# Variants of a nanobody against a DUF721 domain

Target, a DUF721 domain-containing protein from Flavobacteriales: MRSQEKSIGEILKLMTREYGMELKLLQAQAIDAWYSEVPPVFKEHISEVFMLERKLIVRLDDDVLRHELHYHRSTLVERINGHLDRPLVQEIILK

Starting design, a nanobody: QVQLVEYGGGSVQAGGYLRLSCVASGSVSSIVSTGWYRQAPGKERELVASIITGLDPAYADSVKGRFTISRDNAKNTVYLQMNSLKPEDTAVYYCAAFAGGRGSGSYWGQGTQVTVSS

Predicted structure:
């Protein structure tokens, strides 16, 4: 089989798109991993979960829950990254 | 609903030990986290130890290596083993739990006094 020759610009576009897709997949996987590592009932008290670069942002509506999760952040970072092909999450921000 | 009652407070000399118990009743199967907090006179309440279902226990730096939190599911009880006690550990100790489902939210015990004399 013979493939069509691609310009350097076309190759760079494909590589940039592939990198962007990989990052979006890792970020989505990090959010899924968060929910798999915390008790399912926490979902009712989480108003937002999203990635901002390498920070996982979690907004909570309960002070006890927020305080207790704060002390577990390092463990959760390690566990979440363990679900990924390569580590992404540097820190968890609880709001 | 969940009710929490603390036991095991008292007076002890520095270097001593105490074991606190937090006994839960009511909808205990809905409890997913339990923590021990303390409040000294004139200070804000602070978390000292926490256990969340599925995670290893976590501790405040001031008590690491001296305090151990553990759970006995058969008795619906969470313990705080306090070793090498110091006068600065003097406080009212509270347990708090977060429960999901019906009656979702946080619940507090009434507190138990711990006094460590030098």

Both chains are numbered sequentially, so the nanobody numbers follow no antibody scheme. Every structure and every binding effect described here is computed, not measured; whether any of these designs really binds is unknown.

The site on the target is mostly helical. It offers nonpolar side chains (Val41, Phe42, Val64, Leu65, Leu69, Leu76), charged ones (Glu44, Glu68, Arg79) and several histidines (His45, His67, His72), with Pro39 and Asp62 on loops. The nanobody meets it with all three CDR loops and some framework residues.

Each variant is compared with the working design, the best so far. A variant that ranks higher becomes the working design; any other is set aside.

## The loops around Phe42

Q: The first variant has tyrosine in place of Phe98, in CDR3. How does it compare with the starting design?

A: It is predicted to bind more weakly. Phe98 lies against the target's Phe42, His45, Asp62 and Leu65. Tyr98 gains a hydrogen bond to His45 but loses contact with Leu65. Perhaps the added polar group does not repay the lost nonpolar contact in this setting.

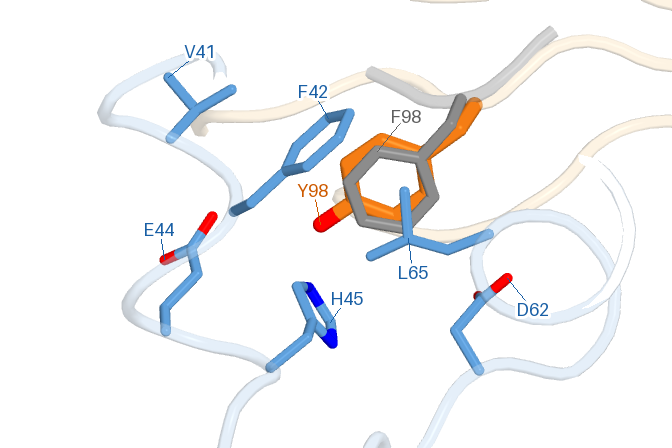
Close-up of tyrosine (orange) in place of Phe98 (gray), with target residues Val41, Phe42, Glu44, His45, Asp62 and Leu65 in blue. Each close-up shows one of several predicted models, with close polar atoms joined by dashes; only those that persist from model to model count as bonds in the text.

Q: What is the effect of proline in place of Val32, in CDR1?

A: This substitution is computed to be favorable, and Pro32 joins the working design. Both side chains rest against the target's Pro39, Val41 and Phe42, while Ala60 of the nanobody loses its contact with Tyr71. The contacts do not explain the gain.

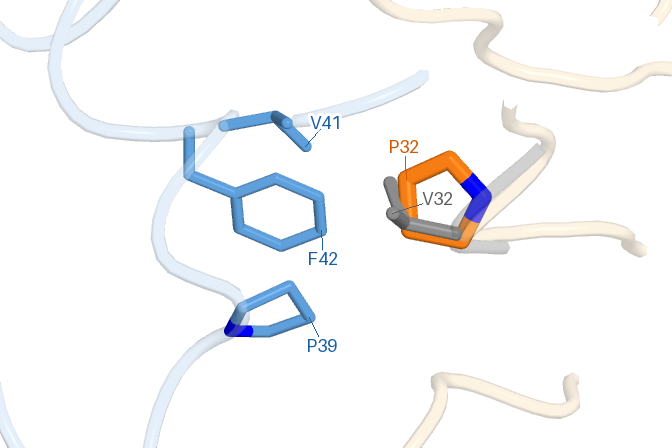
Close-up of proline in place of Val32, with target residues Pro39, Val41 and Phe42.

Q: How does threonine in place of Ile52, in CDR2, fare?

A: It scores far below the working design. Ile52 touches the target's Pro39, Phe42, Glu68, Leu69 and His72. Thr52 keeps Pro39, Phe42 and His72, adding a hydrogen bond to His72, but leaves Glu68 and Leu69. A smaller, more polar side chain probably fills this largely nonpolar spot less well.

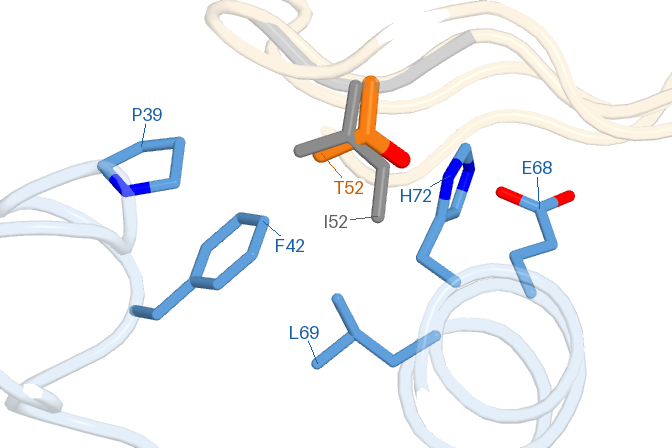
Close-up of threonine in place of Ile52, with target residues Pro39, Phe42, Glu68, Leu69 and His72.

Q: Back in CDR1, what does tyrosine in place of Pro32 do?

A: The calculation disfavors it, so Pro32 stays. Tyr32 still reaches the target's Pro39, Val41 and Phe42, and Ala60 even regains Tyr71. Nothing in the contacts accounts for the drop.

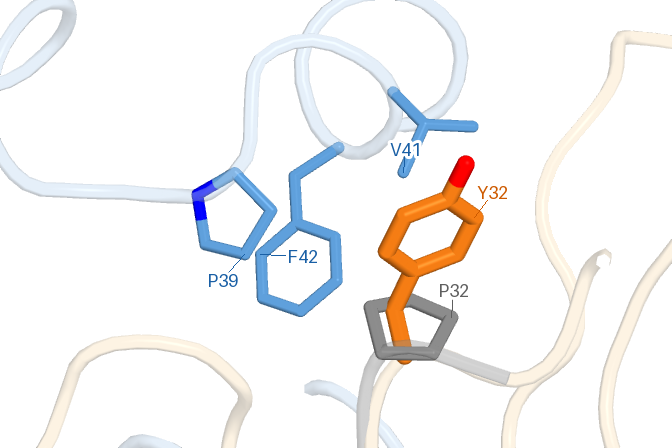
Close-up of tyrosine in place of Pro32, with target residues Pro39, Val41 and Phe42.

Q: A double variant has asparagine in place of Thr34, in CDR1, and tyrosine in place of Phe98, in CDR3. Where does it rank?

A: It scores above the working design, and both substitutions are carried forward. Residue 34 only grazes the target's Glu68 before and after. Tyr98 now keeps all of Phe98's contacts, adds Val41, and bonds through its side chain to His45 and to the backbone of Val41. The backbones of Gly101 and Gly103 also gain hydrogen bonds, to Glu44 and His45. Tyrosine's mix of aromatic and polar character may suit this patch, but its earlier trial alone, with Val32 present, went the other way. The part played by Asn34 is not isolated.

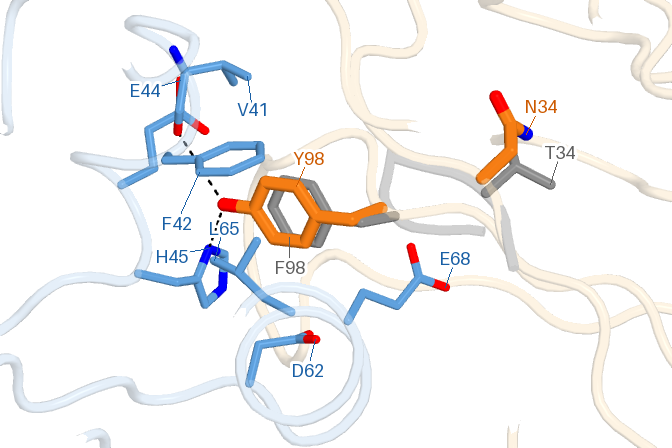
Close-up of tyrosine in place of Phe98 and asparagine in place of Thr34, with target residues Val41, Phe42, Glu44, His45, Asp62, Leu65 and Glu68.

Q: What follows from tyrosine in place of Ile52, in CDR2?

A: The substitution is computed to be strongly unfavorable. Ile52 sits against the target's Pro39, Phe42, Leu69 and His72; for Tyr52 the model gives no placement that can be trusted, so its contacts cannot be read. The larger side chain may simply not fit.

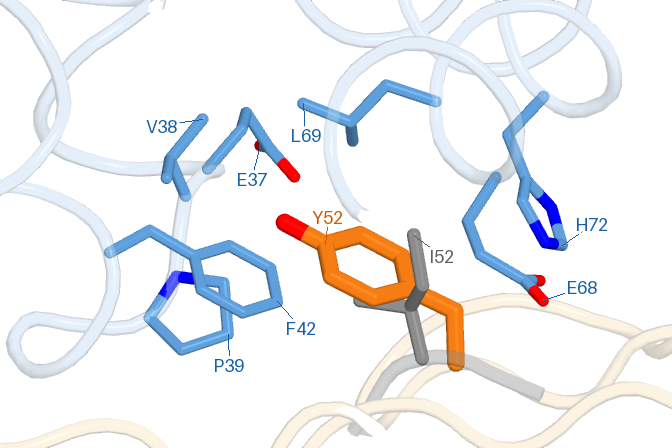
Close-up of tyrosine in place of Ile52, with target residues Glu37, Val38, Pro39, Phe42, Glu68, Leu69 and His72.

Q: And valine in place of Pro32, in CDR1?

A: It is predicted to bind much more weakly than the working design. Val32 touches the same three target residues as Pro32. Elsewhere, Ser33 loses Phe42, Tyr37 loses His67, and the backbone of Gly35 loses its hydrogen bond to Glu68. These losses accompany the drop, though why the substitution causes them is unclear.

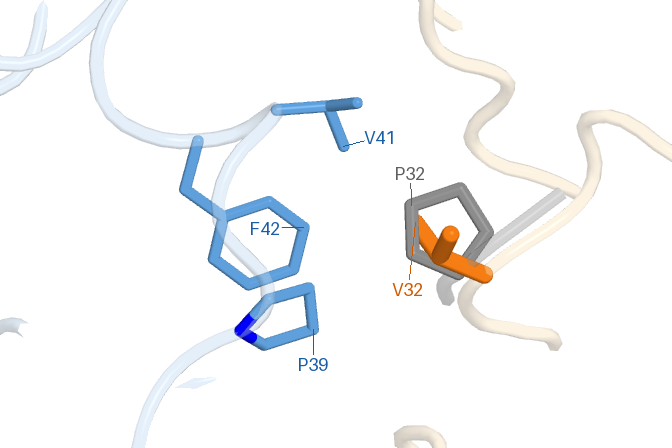
Close-up of valine in place of Pro32, with target residues Pro39, Val41 and Phe42.

## From CDR3 across to Glu68

Q: What does serine in place of Gly105, in CDR3, do?

A: It falls far below the working design. Residue 105 has only slight contact with the target's His45 and Asp62 either way. The losses are elsewhere: Ser33 from Phe42, the Gly35 backbone bond to Glu68, and the Tyr98 bond to the backbone of Val41. Even a small added side chain may be hard to accommodate here.

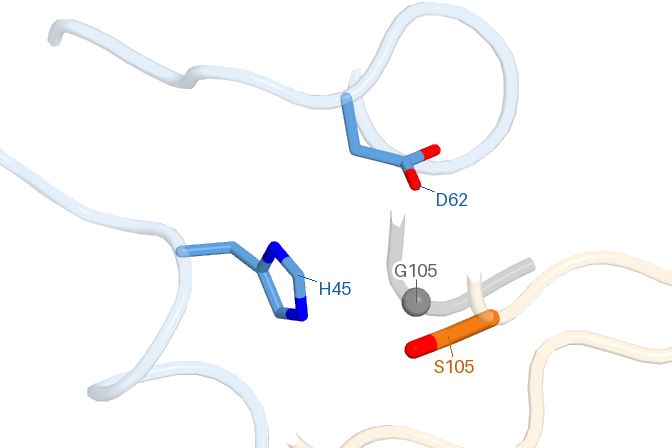
Close-up of serine in place of Gly105, with target residues His45 and Asp62.

Q: How does histidine in place of Tyr98, in CDR3, compare?

A: The calculation disfavors it. His98 keeps Phe42 and the hydrogen bond to His45, but gives up Val41, Asp62 and Leu65. The backbone bonds from Gly101 to Glu44 and from Gly103 to His45 go too. A smaller ring probably covers less of this patch.

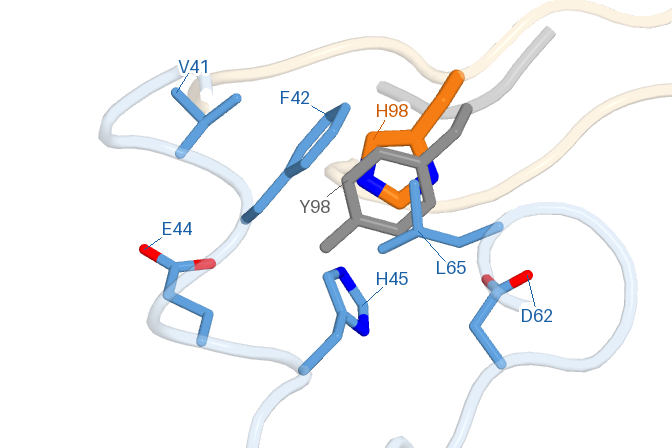
Close-up of histidine in place of Tyr98, with target residues Val41, Phe42, Glu44, His45, Asp62 and Leu65.

Q: What is the result of asparagine in place of Gly35, in CDR1?

A: The variant is computed to be far less favorable. Gly35 bonds to the target's Glu68 through its backbone. Asn35 also bonds to Glu68 and lies against it, but Tyr37 and Ser50 both lose their hydrogen bonds to that residue. The extra bulk may disturb the polar groups gathered there.

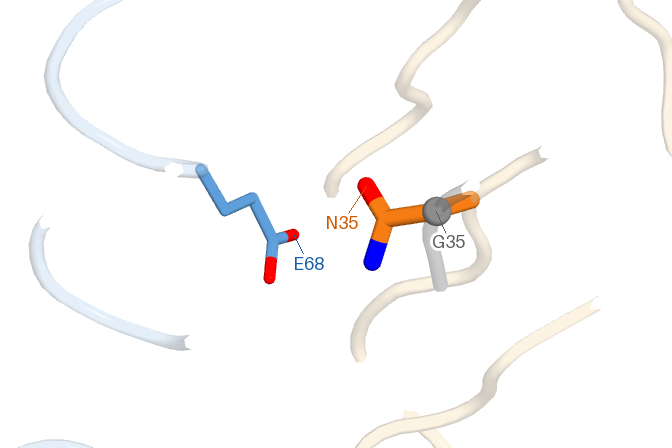
Close-up of asparagine in place of Gly35, with target residue Glu68.

Q: Does phenylalanine in place of Tyr59, in CDR2, change the ranking?

A: It scores about level with the working design, which stays as it is. Residue 59 has only marginal contact with the target's Tyr71 in both versions, so removing a hydroxyl there seems to matter little.

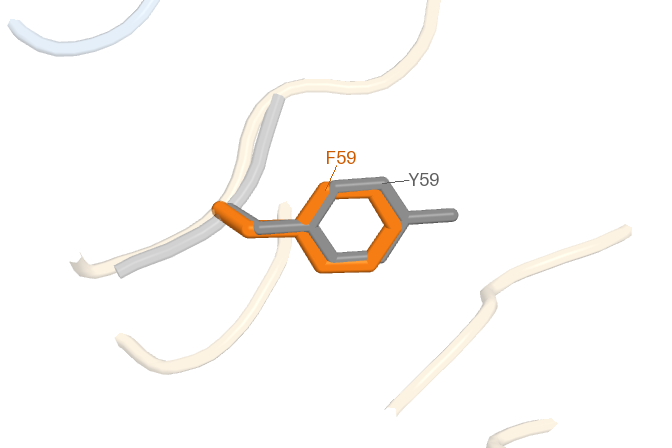
Close-up of phenylalanine in place of Tyr59, with no target residue close enough to be drawn.

Q: A double variant has isoleucine in place of Ser33, in CDR1, and isoleucine in place of Ser104, in CDR3. How does it rank?

A: It ranks far below. Ser33 touches the target's Phe42 and bonds to Glu68; Ser104 bonds to His45 through its backbone. Neither isoleucine is placed reliably by the model. Two larger, nonpolar side chains may be poorly tolerated, but the pair does not show which one does the harm.

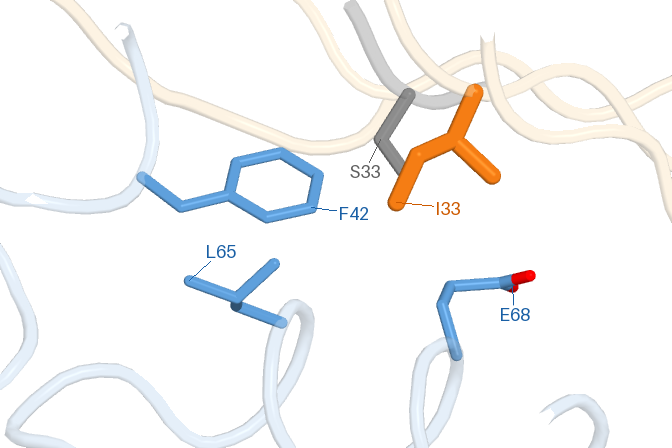
Close-up of isoleucine in place of Ser33, with target residues Phe42, Leu65 and Glu68.

## CDR3 along His45, Asp62 and Val64

Q: What does arginine in place of Tyr98 do?

A: It is predicted to bind more weakly. Arg98 forms a salt bridge with the target's Asp62 and still touches Phe42 and Leu65, but both of Tyr98's hydrogen bonds disappear, as do those from Gly35 and Ser50 to Glu68. One new charge pair apparently does not make up for these.

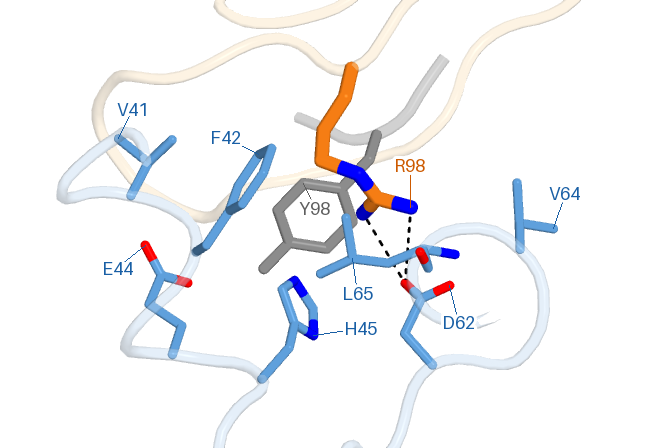
Close-up of arginine in place of Tyr98, with target residues Val41, Phe42, Glu44, His45, Asp62, Val64 and Leu65.

Q: And leucine in place of Tyr98?

A: This one also scores below the working design. Leu98 retains the target's Phe42, His45 and Leu65 but drops Val41, Asp62 and both hydrogen bonds. A nonpolar side chain alone seems to meet only half of what this patch offers.

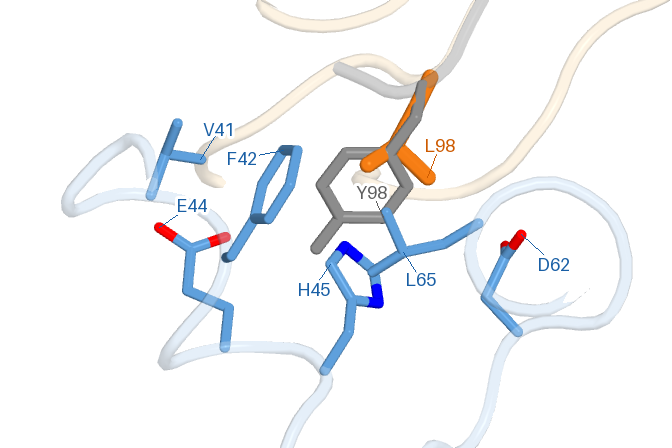
Close-up of leucine in place of Tyr98, with target residues Val41, Phe42, Glu44, His45, Asp62 and Leu65.

Q: How does glycine in place of Ala96, in CDR3, fare?

A: The substitution is strongly disfavored by the calculation. Ala96 rests against the target's Val64; Gly96 loses that contact and only brushes Glu68. The likely reason is the missing methyl group, a small nonpolar surface facing a nonpolar residue.

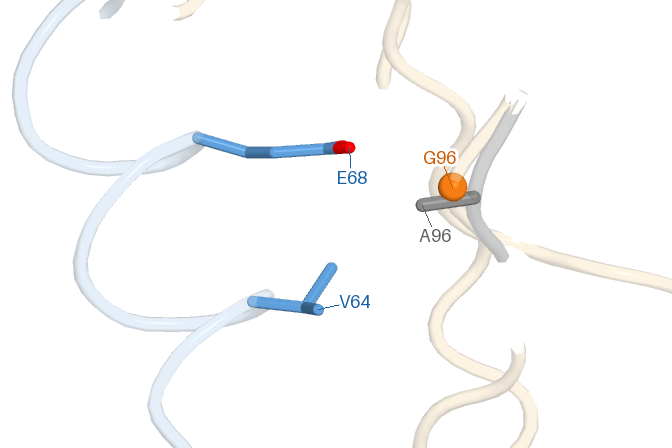
Close-up of glycine in place of Ala96, with target residues Val64 and Glu68.

Q: A double variant has histidine in place of Asn34, in CDR1, and phenylalanine in place of Ser106, in CDR3. What is its outcome?

A: It is computed to be unfavorable. Residue 34 still barely meets Glu68. Ser106 bonds to the target's Asp62 through both backbone and side chain and touches Val64; Phe106 loses both bonds while lying against Val64, Leu65 and Glu68. Lost polar contact may contribute, but the two substitutions are not separated.

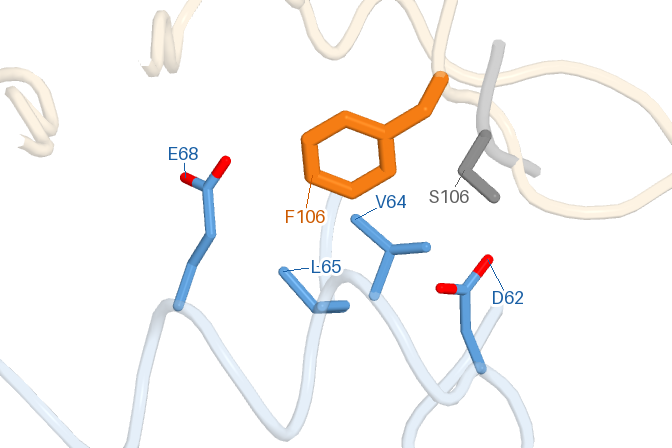
Close-up of phenylalanine in place of Ser106, with target residues Asp62, Val64, Leu65 and Glu68.

Q: What happens with threonine in place of Gly103, in CDR3?

A: The variant ranks below the working design. The Gly103 backbone bonds to the target's His45; Thr103 has no lasting contact, and the neighboring bond from Gly101 to Glu44 is lost too. The bulkier side chain may be what displaces this stretch.

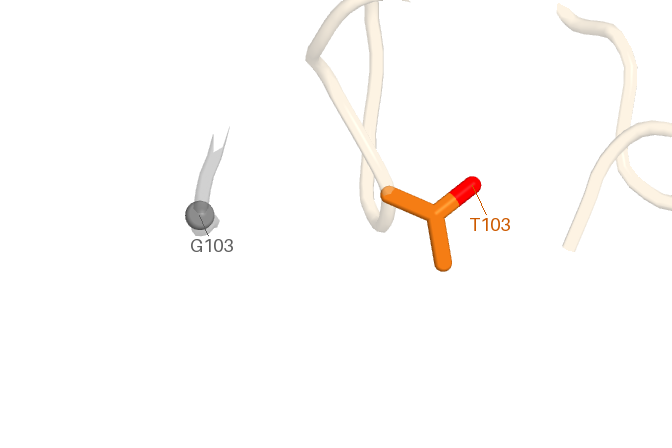
Close-up of threonine in place of Gly103, the old binder laid onto the new pose, with no target residue close enough to be drawn.

## CDR2 and CDR1 over Phe42

Q: What is the effect of aspartate in place of Ile52, in CDR2?

A: It is predicted to bind far more weakly. Ile52's contacts with the target's Pro39, Phe42, Leu69 and His72 are gone. The nanobody sits differently, and Asp52 forms a salt bridge with Arg86 instead. A charged side chain probably suits the original nonpolar spot badly.

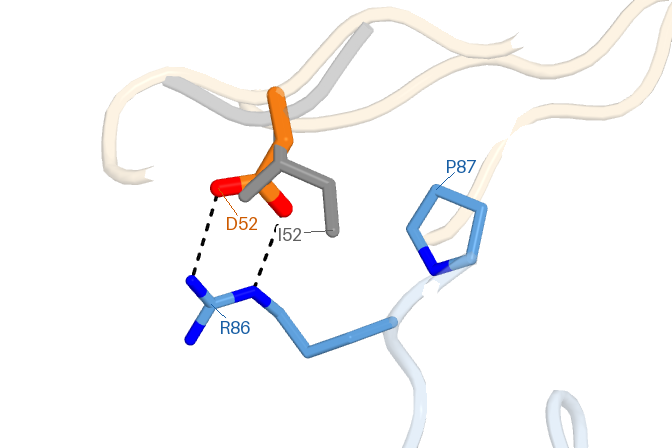
Close-up of aspartate in place of Ile52, the old binder laid onto the new pose, with target residues Arg86 and Pro87.

Q: How does alanine in place of Ser33, in CDR1, compare?

A: It is favored by the calculation and becomes the working design. Ala33 keeps the contact with the target's Phe42 but gives up serine's hydrogen bond to Glu68. A small nonpolar side chain may suit Phe42 well enough to offset that, though the contacts alone do not prove it.

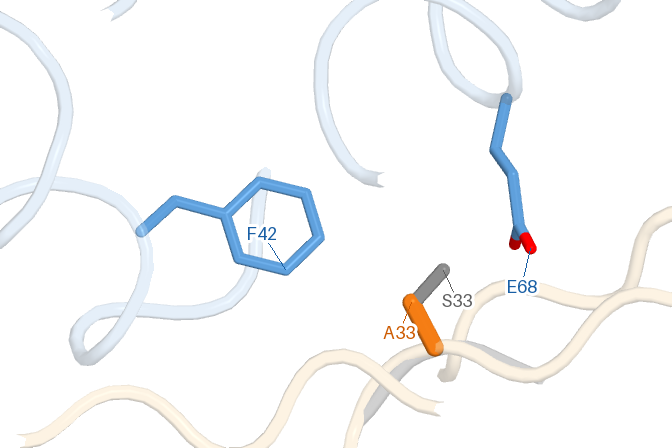
Close-up of alanine in place of Ser33, with target residues Phe42 and Glu68.

## The whole interface

The overall best design carries proline at 32, alanine at 33, asparagine at 34 and tyrosine at 98, and is predicted to bind far more tightly than the starting design.

Final design: QVQLVEYGGGSVQAGGYLRLSCVASGSVSSIPANGWYRQAPGKERELVASIITGLDPAYADSVKGRFTISRDNAKNTVYLQMNSLKPEDTAVYYCAAYAGGRGSGSYWGQGTQVTVSS

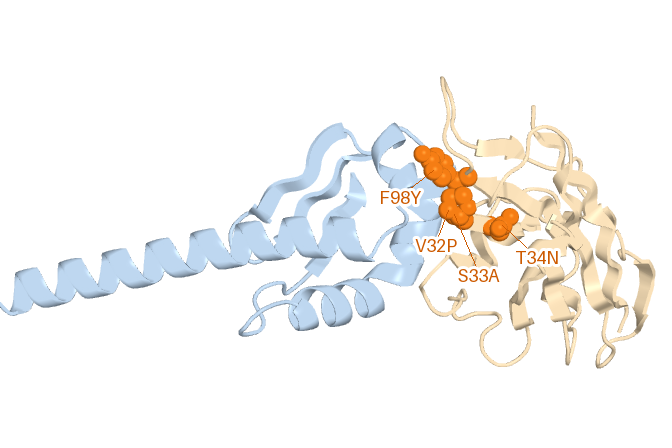
The whole final complex, target in pale blue and binder in pale orange, with the side chains that differ from the start as orange spheres.

## What this target wants from a binder

The predictions favor a nonpolar center around the target's Phe42. Position 52 needs isoleucine's medium-sized nonpolar side chain: threonine, tyrosine and aspartate all rank far lower. Position 32 favors proline over valine and tyrosine, for reasons the contacts leave open. Position 33 favors small alanine over serine; isoleucine was tried only alongside a second change.

Position 98 calls for a side chain both aromatic and polar, reaching Phe42, Leu65, His45 and the backbone of Val41. Histidine, arginine and leucine each rank lower than tyrosine. Tyrosine's own advantage depends on context, since it ranked below phenylalanine in the starting design and above it only together with Asn34, after Pro32 was in place.

Around Glu68, the predictions favor leaving Gly35 bare, so that its backbone and Ser50 can both bond there. In CDR3, glycine is preferred at 103 and 105, and alanine at 96 against Val64. Ser106, bonded to Asp62, looks worth keeping, though its replacement was tested only in a pair. Position 59 tolerates tyrosine or phenylalanine.

What to avoid, by these predictions, is charge at 52 or 98, even where it finds a salt bridge, and added side chains at the glycines tested. Leu55, Asp56, Ala58 and Trp108 also touch the target in the final model, but no substitution tests them.